Client: My target is a DUF5329 domain-containing protein from an unclassified Cellvibrio, possibly just one domain of it. Its sequence is: MKHILSLVLLSLCFATHAEDLDLSTKQEIEHLFNYLKDSGCEFNRNGTWYGSSEAVNHLRKKYDYLVGKGMLTSSEAFIQKAASESSMSGKPYQVKCAEKEVVLSSLWFTAELKKYRNSHSR

My starting design is a 78-residue minibinder: QFEALRAEVRRRIYEVAVREQGPEVDADDIIPDQLSINPPLSPLVREFYYRLYQARTLEELRALLRDVEAAERALAAQ

This is the structural model for those sequences.
């Protein structure tokens, strides 16, 4: 009887942890990572400009942390919680692409998410 | 207003962290929690971030701000 109760509790824990972020949201977020990776743009974090590969590595660490804590439920939450501002300073992240004006990272990713959804929505 | 004070306190905690441990404190700018995660944060700075993220009232933020200001003064005296 004690072993049966323990197995049920472990089952519930595993189910809640593993199933919190659905496949379509994972695909959207992976698209956003690829979008940044392939952009050739620079990413400003706390006043320093980083190349796209380093920016992806940084944002992926934040993503993995949020997933591991069960704190992500949508792609919008990923943009807000991971890709918008420094959690330590509150300074917004910025993106600079070649000849284009600097833009907020939050707006840059949100625009791409909308484009992705429009091309995959049917 | 609560959010304006919270933002100011967060900025000042970050300045304490940089003054204490240098700009490399930002290397893995991940979301802090009490179990984490941004080495090499000092115990004091980690407690400040924990209190910041747990604060629900202006009174809690004002208390935190006073303690952050004390840390600023202690660092300035060095």
């Amino acid at each position: 009887m004690k072993h049966i109760l323990s197995l049920v509790l472990l089952s519930l824990c595993f189910a809640t942890h593993a199933e919190d972020l659905d496949l379509s949201t994972k695909q959207e977020i992976e698209h956003l990572f690829n979008y940044l990776k392939d952009s050739g743009c620079e990413f400003n974090r706390n006043g320093t400009w980083y190349g796209s590969s380093e920016a992806v590595n940084h944002l992926r660490k934040k993503y993995d942390y949020l997933v591991g804590k069960g704190m992500l439920t949508s792609s919008e939450a990923f943009i807000q919680k991971a890709a918008s501002e420094s959690s330590m300073s509150g300074k917004p992240y910025q993106v600079k692409c070649a000849e284009k004006e600097v833009v907020l990272s939050s707006l840059w990713f949100t625009a791409e998410l909308k484009k992705y959804r429009n091309s995959h929505s049917r | 207003q609560f959010e304006a004070l919270r933002a100011e306190v967060r900025r000042r905690i970050y300045e304490v962290a940089v003054r204490e441990q240098g700009p490399e404190v930002d290397a893995d700018d991940i979301i802090p929690d009490q179990l984490s995660i941004n080495p090499p944060l000092s115990p004091l700075v980690r407690e400040f971030y924990y209190r910041l993220y747990q604060a629900r009232t202006l009174e809690e933020l004002r208390a935190l701000l006073r303690d952050v200001e004390a840390a600023e003064r202690a660092l300035a005296a060095q």

Where does it sit?

Consultant: On the target's loop from E85 to Y93, flanked by R45 and N46 and by a helix running through H58, K61 and Y65. Every structure and binding effect we discuss is a computed prediction, not a measurement.

Client: The first step is A27D/Y49S. Binder A27 grazes target R45 and H58, while Y49 rests on target M88 and hydrogen-bonds to its backbone. Should these mutations go into affinity maturation?

Consultant: No, they are predicted to undermine binding, so the start remains the best design so far. No reliable pose emerges. Serine is probably too short to replace tyrosine, though A27D may contribute.

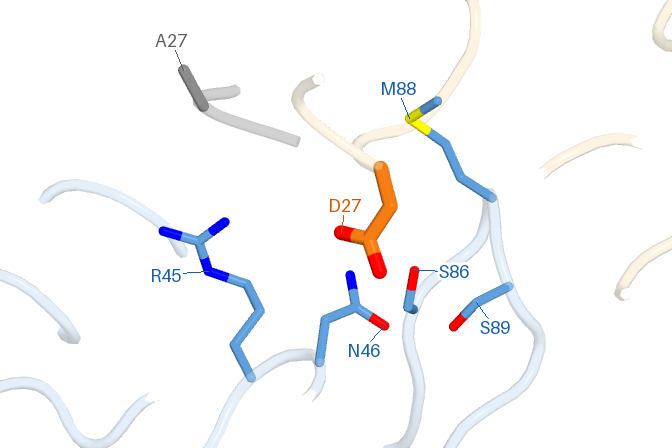
A27D laid onto the earlier pose near target R45, N46 and M88, with the old side chain gray, the new one orange and target residues blue. Throughout, dashed lines are the polar contacts of just the one model drawn; some don't hold up in repeat predictions, and the text doesn't count them.

Client: In D33S/L41A, binder D33 hydrogen-bonds to target Y65 and pairs with K69, while L41 brushes M88. How does this variant compare?

Consultant: It is expected to bind more weakly, and its placement is uncertain. Serine cannot form the salt bridge, which may be the cost.

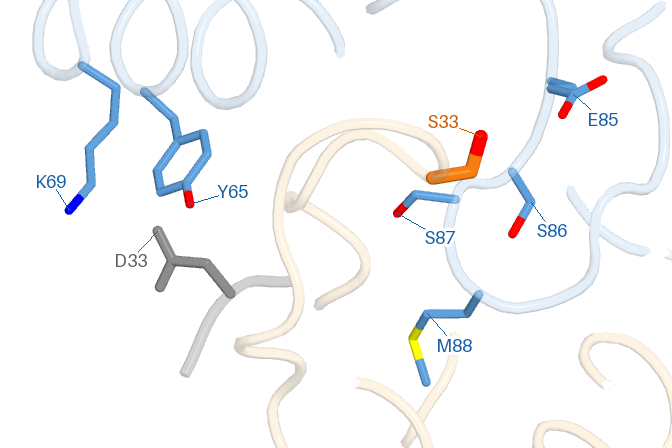
D33S laid onto the earlier pose, near target Y65 and K69.

Client: Binder R11 just reaches target S89. D26 engages target R45 by salt bridge and backbone hydrogen bond, and also bonds to N46. Would R11Q/D26E strengthen binding?

Consultant: No, predicted binding weakens, with no trustworthy pose. Glutamate keeps the charge, so its extra length may be the trouble, unless R11Q is responsible.

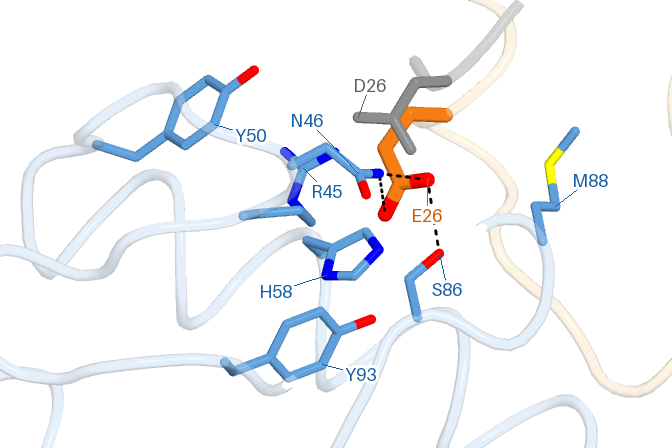
D26E near target R45, N46 and Y50.

Client: Binder R10 pairs with target E85 and lies along M88, S89 and G90; I31 sits against target Y65 and L66. What happens with R10E/I31N?

Consultant: Modelled binding deteriorates sharply, and the pose is unresolved. Plausibly both hurt: one puts like charges together, and the other offers a polar amide to a hydrophobic patch.

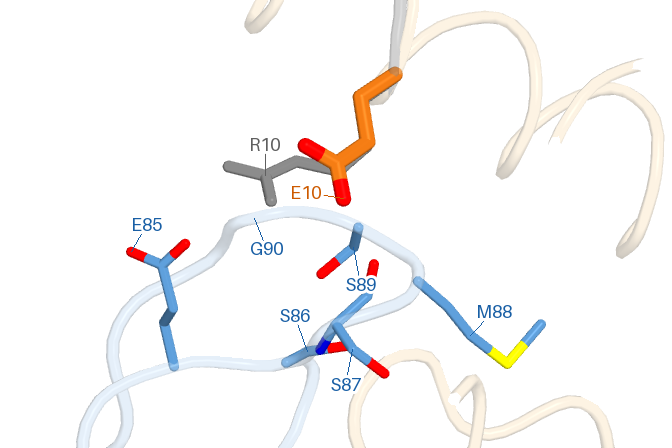
R10E laid onto the earlier pose, near target E85 through G90.

Client: D28Q/Y49L changes the binder aspartate paired with target K61 and the tyrosine on M88. What happens to affinity?

Consultant: Predicted affinity falls, without a dependable pose. Glutamine lacks the charge and leucine the hydroxyl, so either lost bond could matter.

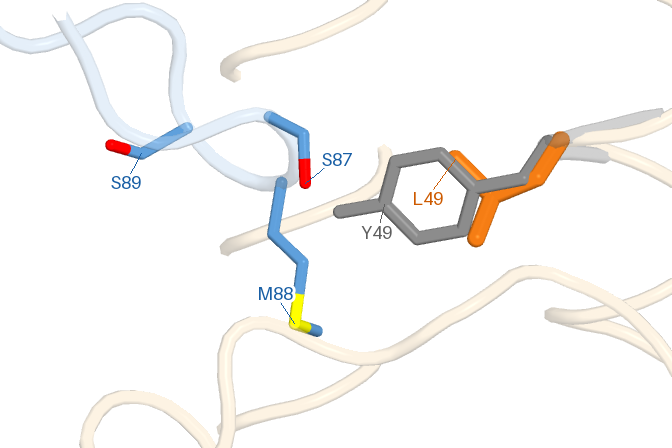
Y49L laid onto the earlier pose, near target S87, M88 and S89.

Client: R10Y/Y49M replaces two binder residues touching target M88, including E85's partner. Does recognition improve?

Consultant: No, it is predicted to worsen greatly, and no clear pose forms. Both replacements could pack, but bulk apparently cannot stand in for the original polar bonds.

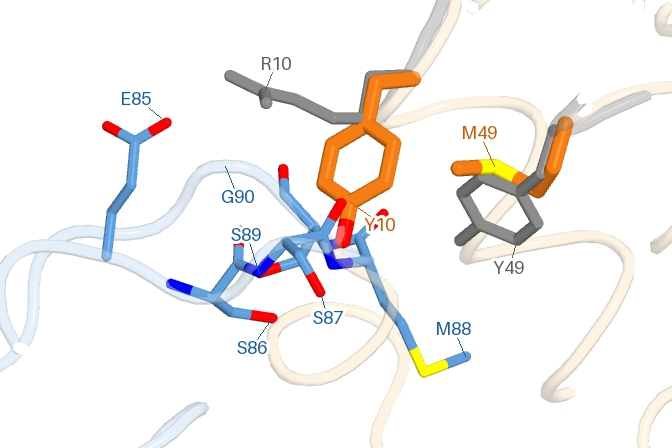
R10Y/Y49M laid onto the earlier pose, near target E85 through G90.

Client: Binder D29 lies against target H58 and hydrogen-bonds to S86, S87, Y93 and the backbone of S87 and M88. L41 skims M88. Is D29N/L41Q worth carrying into maturation?

Consultant: No, computed binding declines and the placement is doubtful. Asparagine turns an accepting oxygen into a donor group, which probably suits a site lined with donors less well. L41Q's share is unknown.

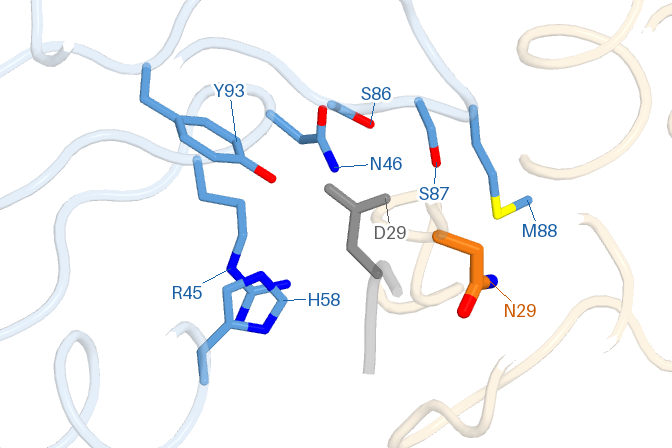
D29N near target H58, S86, S87, M88 and Y93.

Client: R10T/A27T alters the binder's link to target E85 and its light touch on R45 and H58. How does it bind relative to the start?

Consultant: More weakly, by prediction, with no settled pose. Threonine, short and neutral, presumably cannot hold E85 as arginine does.

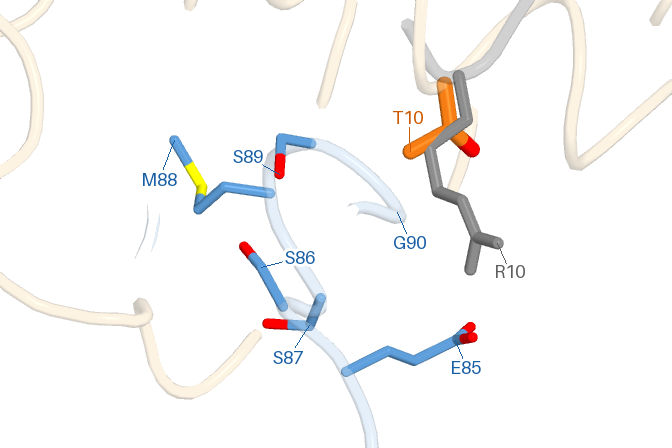
R10T near target E85 through G90.

Client: Binder I30 hydrogen-bonds through its backbone to target S87, and Y49 bonds to M88's backbone. Would I30Y/Y49F tighten binding?

Consultant: No, it is expected to loosen, and the pose is unreliable. Phenylalanine lacks only tyrosine's hydroxyl, hinting that this group matters, but the pair does not isolate it.

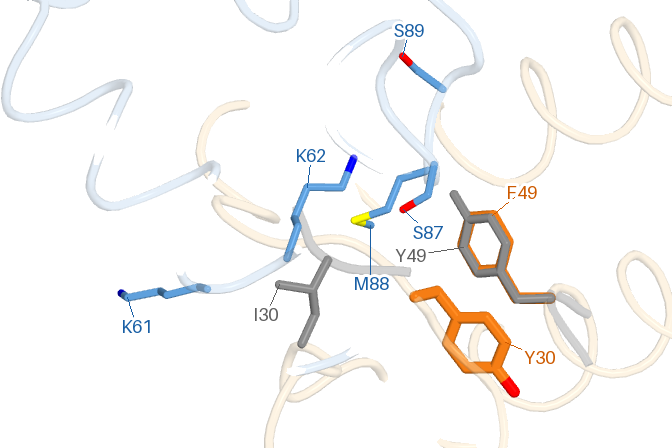
I30Y/Y49F laid onto the earlier pose, near target K61, K62, S87 and M88.

Client: Binder Y14 covers target N46, M88 and S89, while Y53 bonds to S87's backbone. What does Y14T/Y53N do?

Consultant: Predicted binding deteriorates badly, leaving no credible pose. Shrinking both rings probably strips away packing and reach around the target loop.

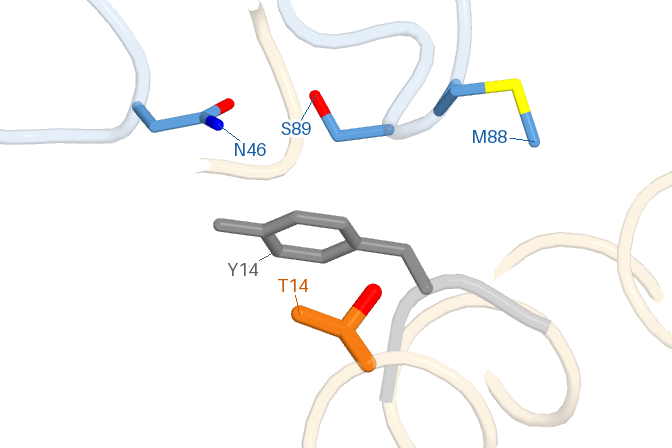
Y14T near target N46, M88 and S89.

Client: I37V/Y49Q changes a binder residue with no lasting target contact, plus the tyrosine on target M88. How does affinity respond?

Consultant: It falls steeply in the prediction, and the placement is unclear. Glutamine can hydrogen-bond but has no ring to lay on M88, a possible cause, although I37V might disturb the binder's own loop.

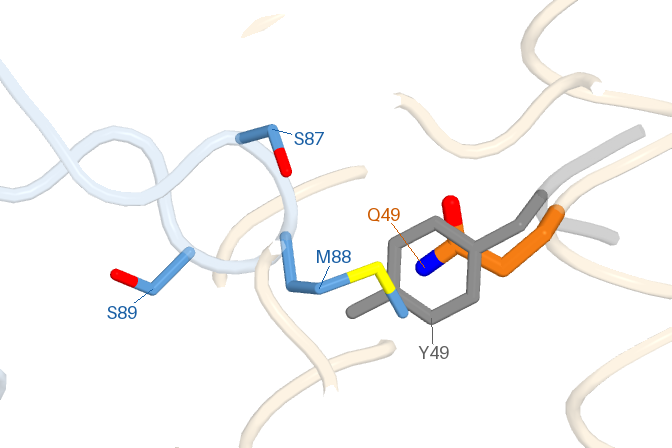
Y49Q near target S87, M88 and S89.

Client: D26A/I30Q affects the binder's hold on target R45 and N46 and its residue backbone-bonded to S87. Is recognition any better?

Consultant: No, modelled recognition worsens, with no firm pose. Alanine cannot pair with R45, which is a likely cost. The start is still the best design so far.

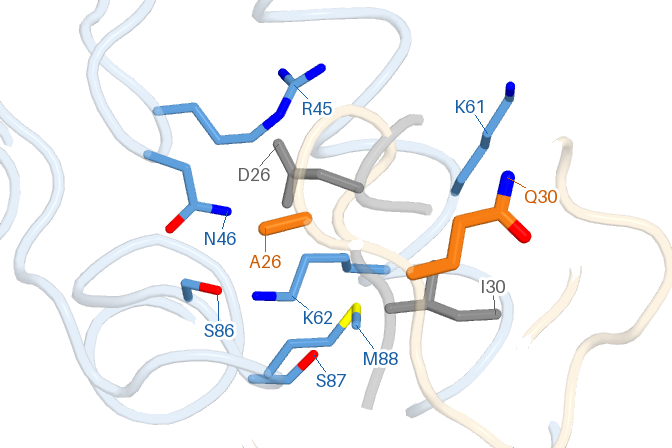
D26A/I30Q near target R45, N46, K62 and S87.

Client: Binder V9 has no regular target contact, and I31 leans on target Y65 and L66. Should V9T/I31M go into maturation?

Consultant: Yes, it is predicted to boost binding and becomes the best design so far. M31 keeps those contacts and adds target K62, while T9 stays out of the interface. Binder D26 gains a hydrogen bond to Y50, D29 a backbone bond to H58, and L35 contact with S87, though D28 loses its K61 salt bridge. Longer, flexible methionine probably fits the target helix better, but V9T could help indirectly.

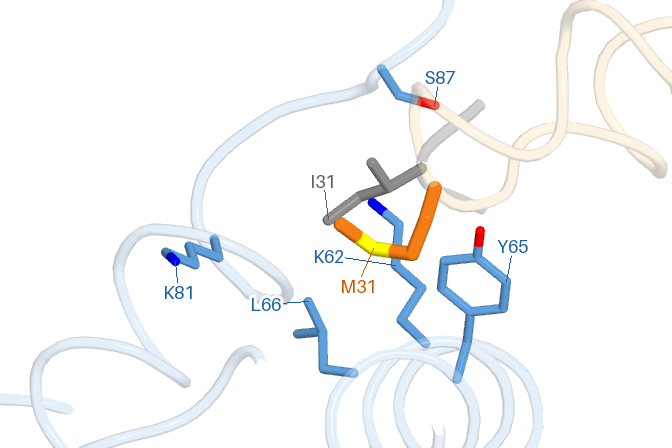
I31M near target K62, Y65, L66, K81 and S87.

Client: On that design, binder R10 still pairs with target E85, and D26 engages R45, N46 and Y50. How does R10K/D26Q compare?

Consultant: It is expected to bind less tightly. K10 still touches target M88 and S89, but bonds to S87's backbone instead of E85. Q26 keeps the Y50 bond and the backbone bond to R45, losing the salt bridge and N46. Binder L35 also leaves S87. The missing ion pairs are the likeliest explanation.

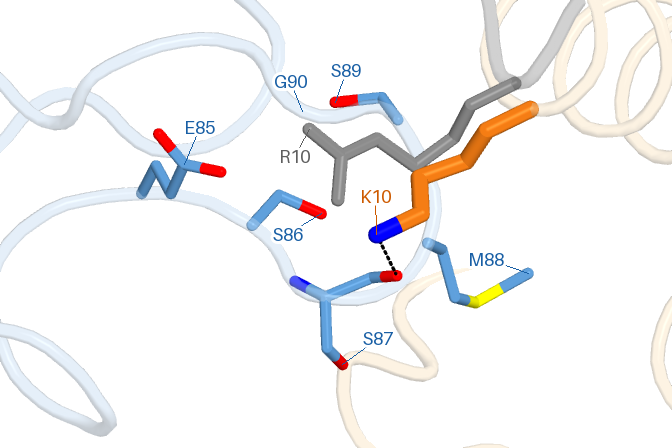
R10K near target E85 through G90.

Client: Binder A27 just brushes target R45, and I30 has its backbone bond to S87. Would A27R/I30Q make binding stronger?

Consultant: No, the prediction is weaker binding. R27 gains a backbone bond to target R45, and binder L41 meets M88, but Q30 only grazes S87 and M88. Binder D26 loses its R45 salt bridge, and both it and Y14 stop packing against N46. An added positive charge near R45 may unsettle the loop.

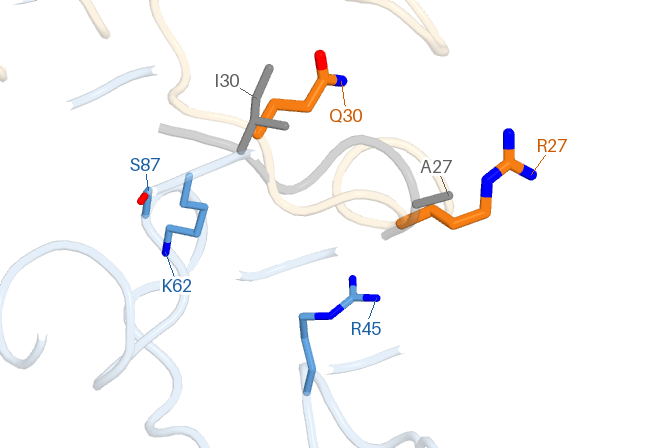
A27R/I30Q near target R45, K62 and S87.

Client: I30Y/P40A changes that same binder residue bonded to target S87, and a loop proline with no persistent target contact. What happens to binding?

Consultant: Predicted binding improves greatly, making this the best design so far. Y30 keeps the backbone bond, and A40 makes no steady contact. Binder A27 now rests on target M88, and D28 bonds to the backbone of S87 and M88, as D29 originally does. D26 lets go of N46, and Y53 loses its S87 bond.

The new side chains' own contacts don't explain the gain; the binder loop may simply seat better. Neither mutation earns sole credit, though the result points to Y49F as the earlier pair's problem.

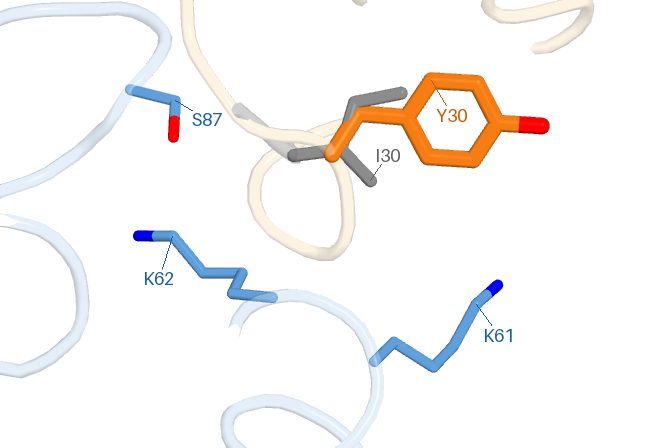
I30Y near target K61, K62 and S87.

Client: Binder D28 now nestles against target R45, S86 and Y93, hydrogen-bonding to H58, S86, Y93 and the backbone of S87 and M88. Q34 touches target Y65. What does D28E/Q34F do to affinity?

Consultant: Computed affinity drops sharply, so neither mutation is kept. The pose shifts, and neither new residue holds a contact. Binder R10 loses E85, D26 loses Y50 and A27 loses M88. New contacts from binder D26 to N46, Y30 to K62 and M31 to S87 apparently don't compensate. Glutamate may be too long for this snug site, though Q34F could also displace the loop.

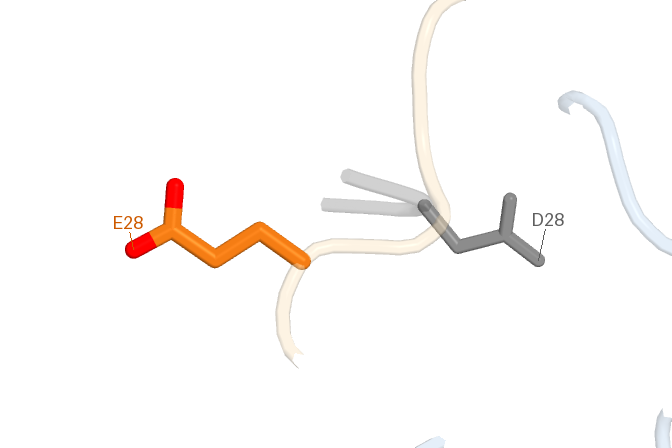
D28E, with the old binder laid onto the new pose and no target residue close enough to draw.

Client: Binder R10 pairs with target E85 and touches M88 and S89, while Y49 packs and bonds at M88. Does R10L/Y49S improve recognition?

Consultant: No, predicted recognition is far poorer, with no convincing pose. Leucine has no charge and serine little reach, so both grips on the target loop probably fail.

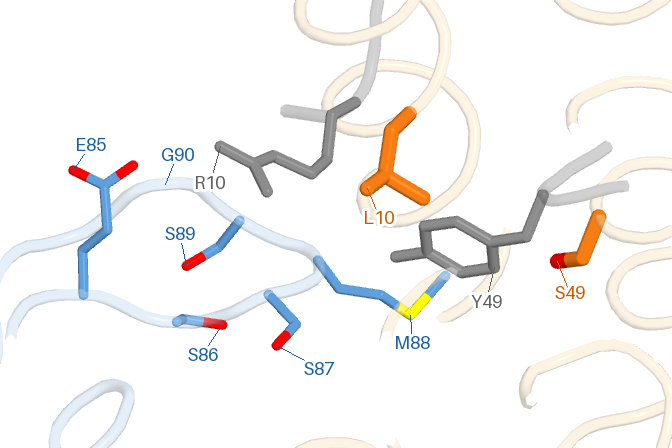
R10L/Y49S near target E85 through G90.

Client: Which design is best overall?

Consultant: The one carrying V9T/I30Y/I31M/P40A. It is predicted to bind far better than the start, with a confidently modelled interface: QFEALRAETRRRIYEVAVREQGPEVDADDYMPDQLSINPALSPLVREFYYRLYQARTLEELRALLRDVEAAERALAAQ

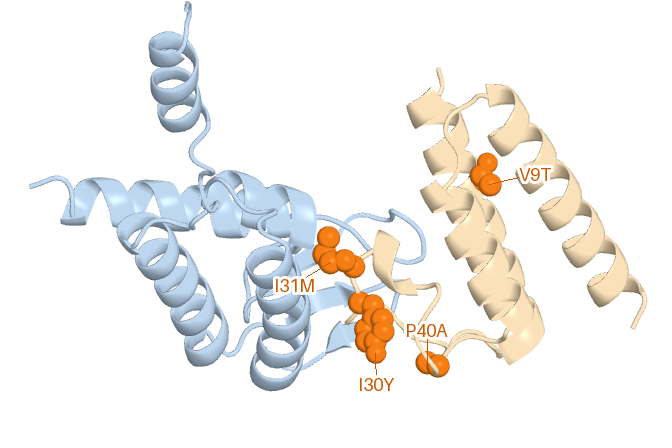
The final complex, with the target pale blue, the binder pale orange and side chains that differ from the start as orange spheres.

Client: What does this target want from a binder?

Consultant: The predictions favor surrounding target M88 with binder R10, Y14, V25, A27, L35 and Y49. Position 10 suits arginine, which reaches target E85, and 49 suits tyrosine, offering both a ring and a hydroxyl.

In the binder loop, they favor short acidic side chains: D26 for target R45, D28 for S86, Y93 and the S87–M88 backbone, and D29 for K61. Position 31 suits a flexible hydrophobic residue against target K62, Y65, L66 and K81, with D33 bonding to Y65. Y30, together with A40, is favored, though it bonds to target S87 through its backbone.

Avoid replacing R10 or Y49, shrinking Y14 and Y53 together, enlarging A27, making position 31 polar, or lengthening or neutralizing those aspartates. Every step changes two residues, so each preference at a single position remains an inference.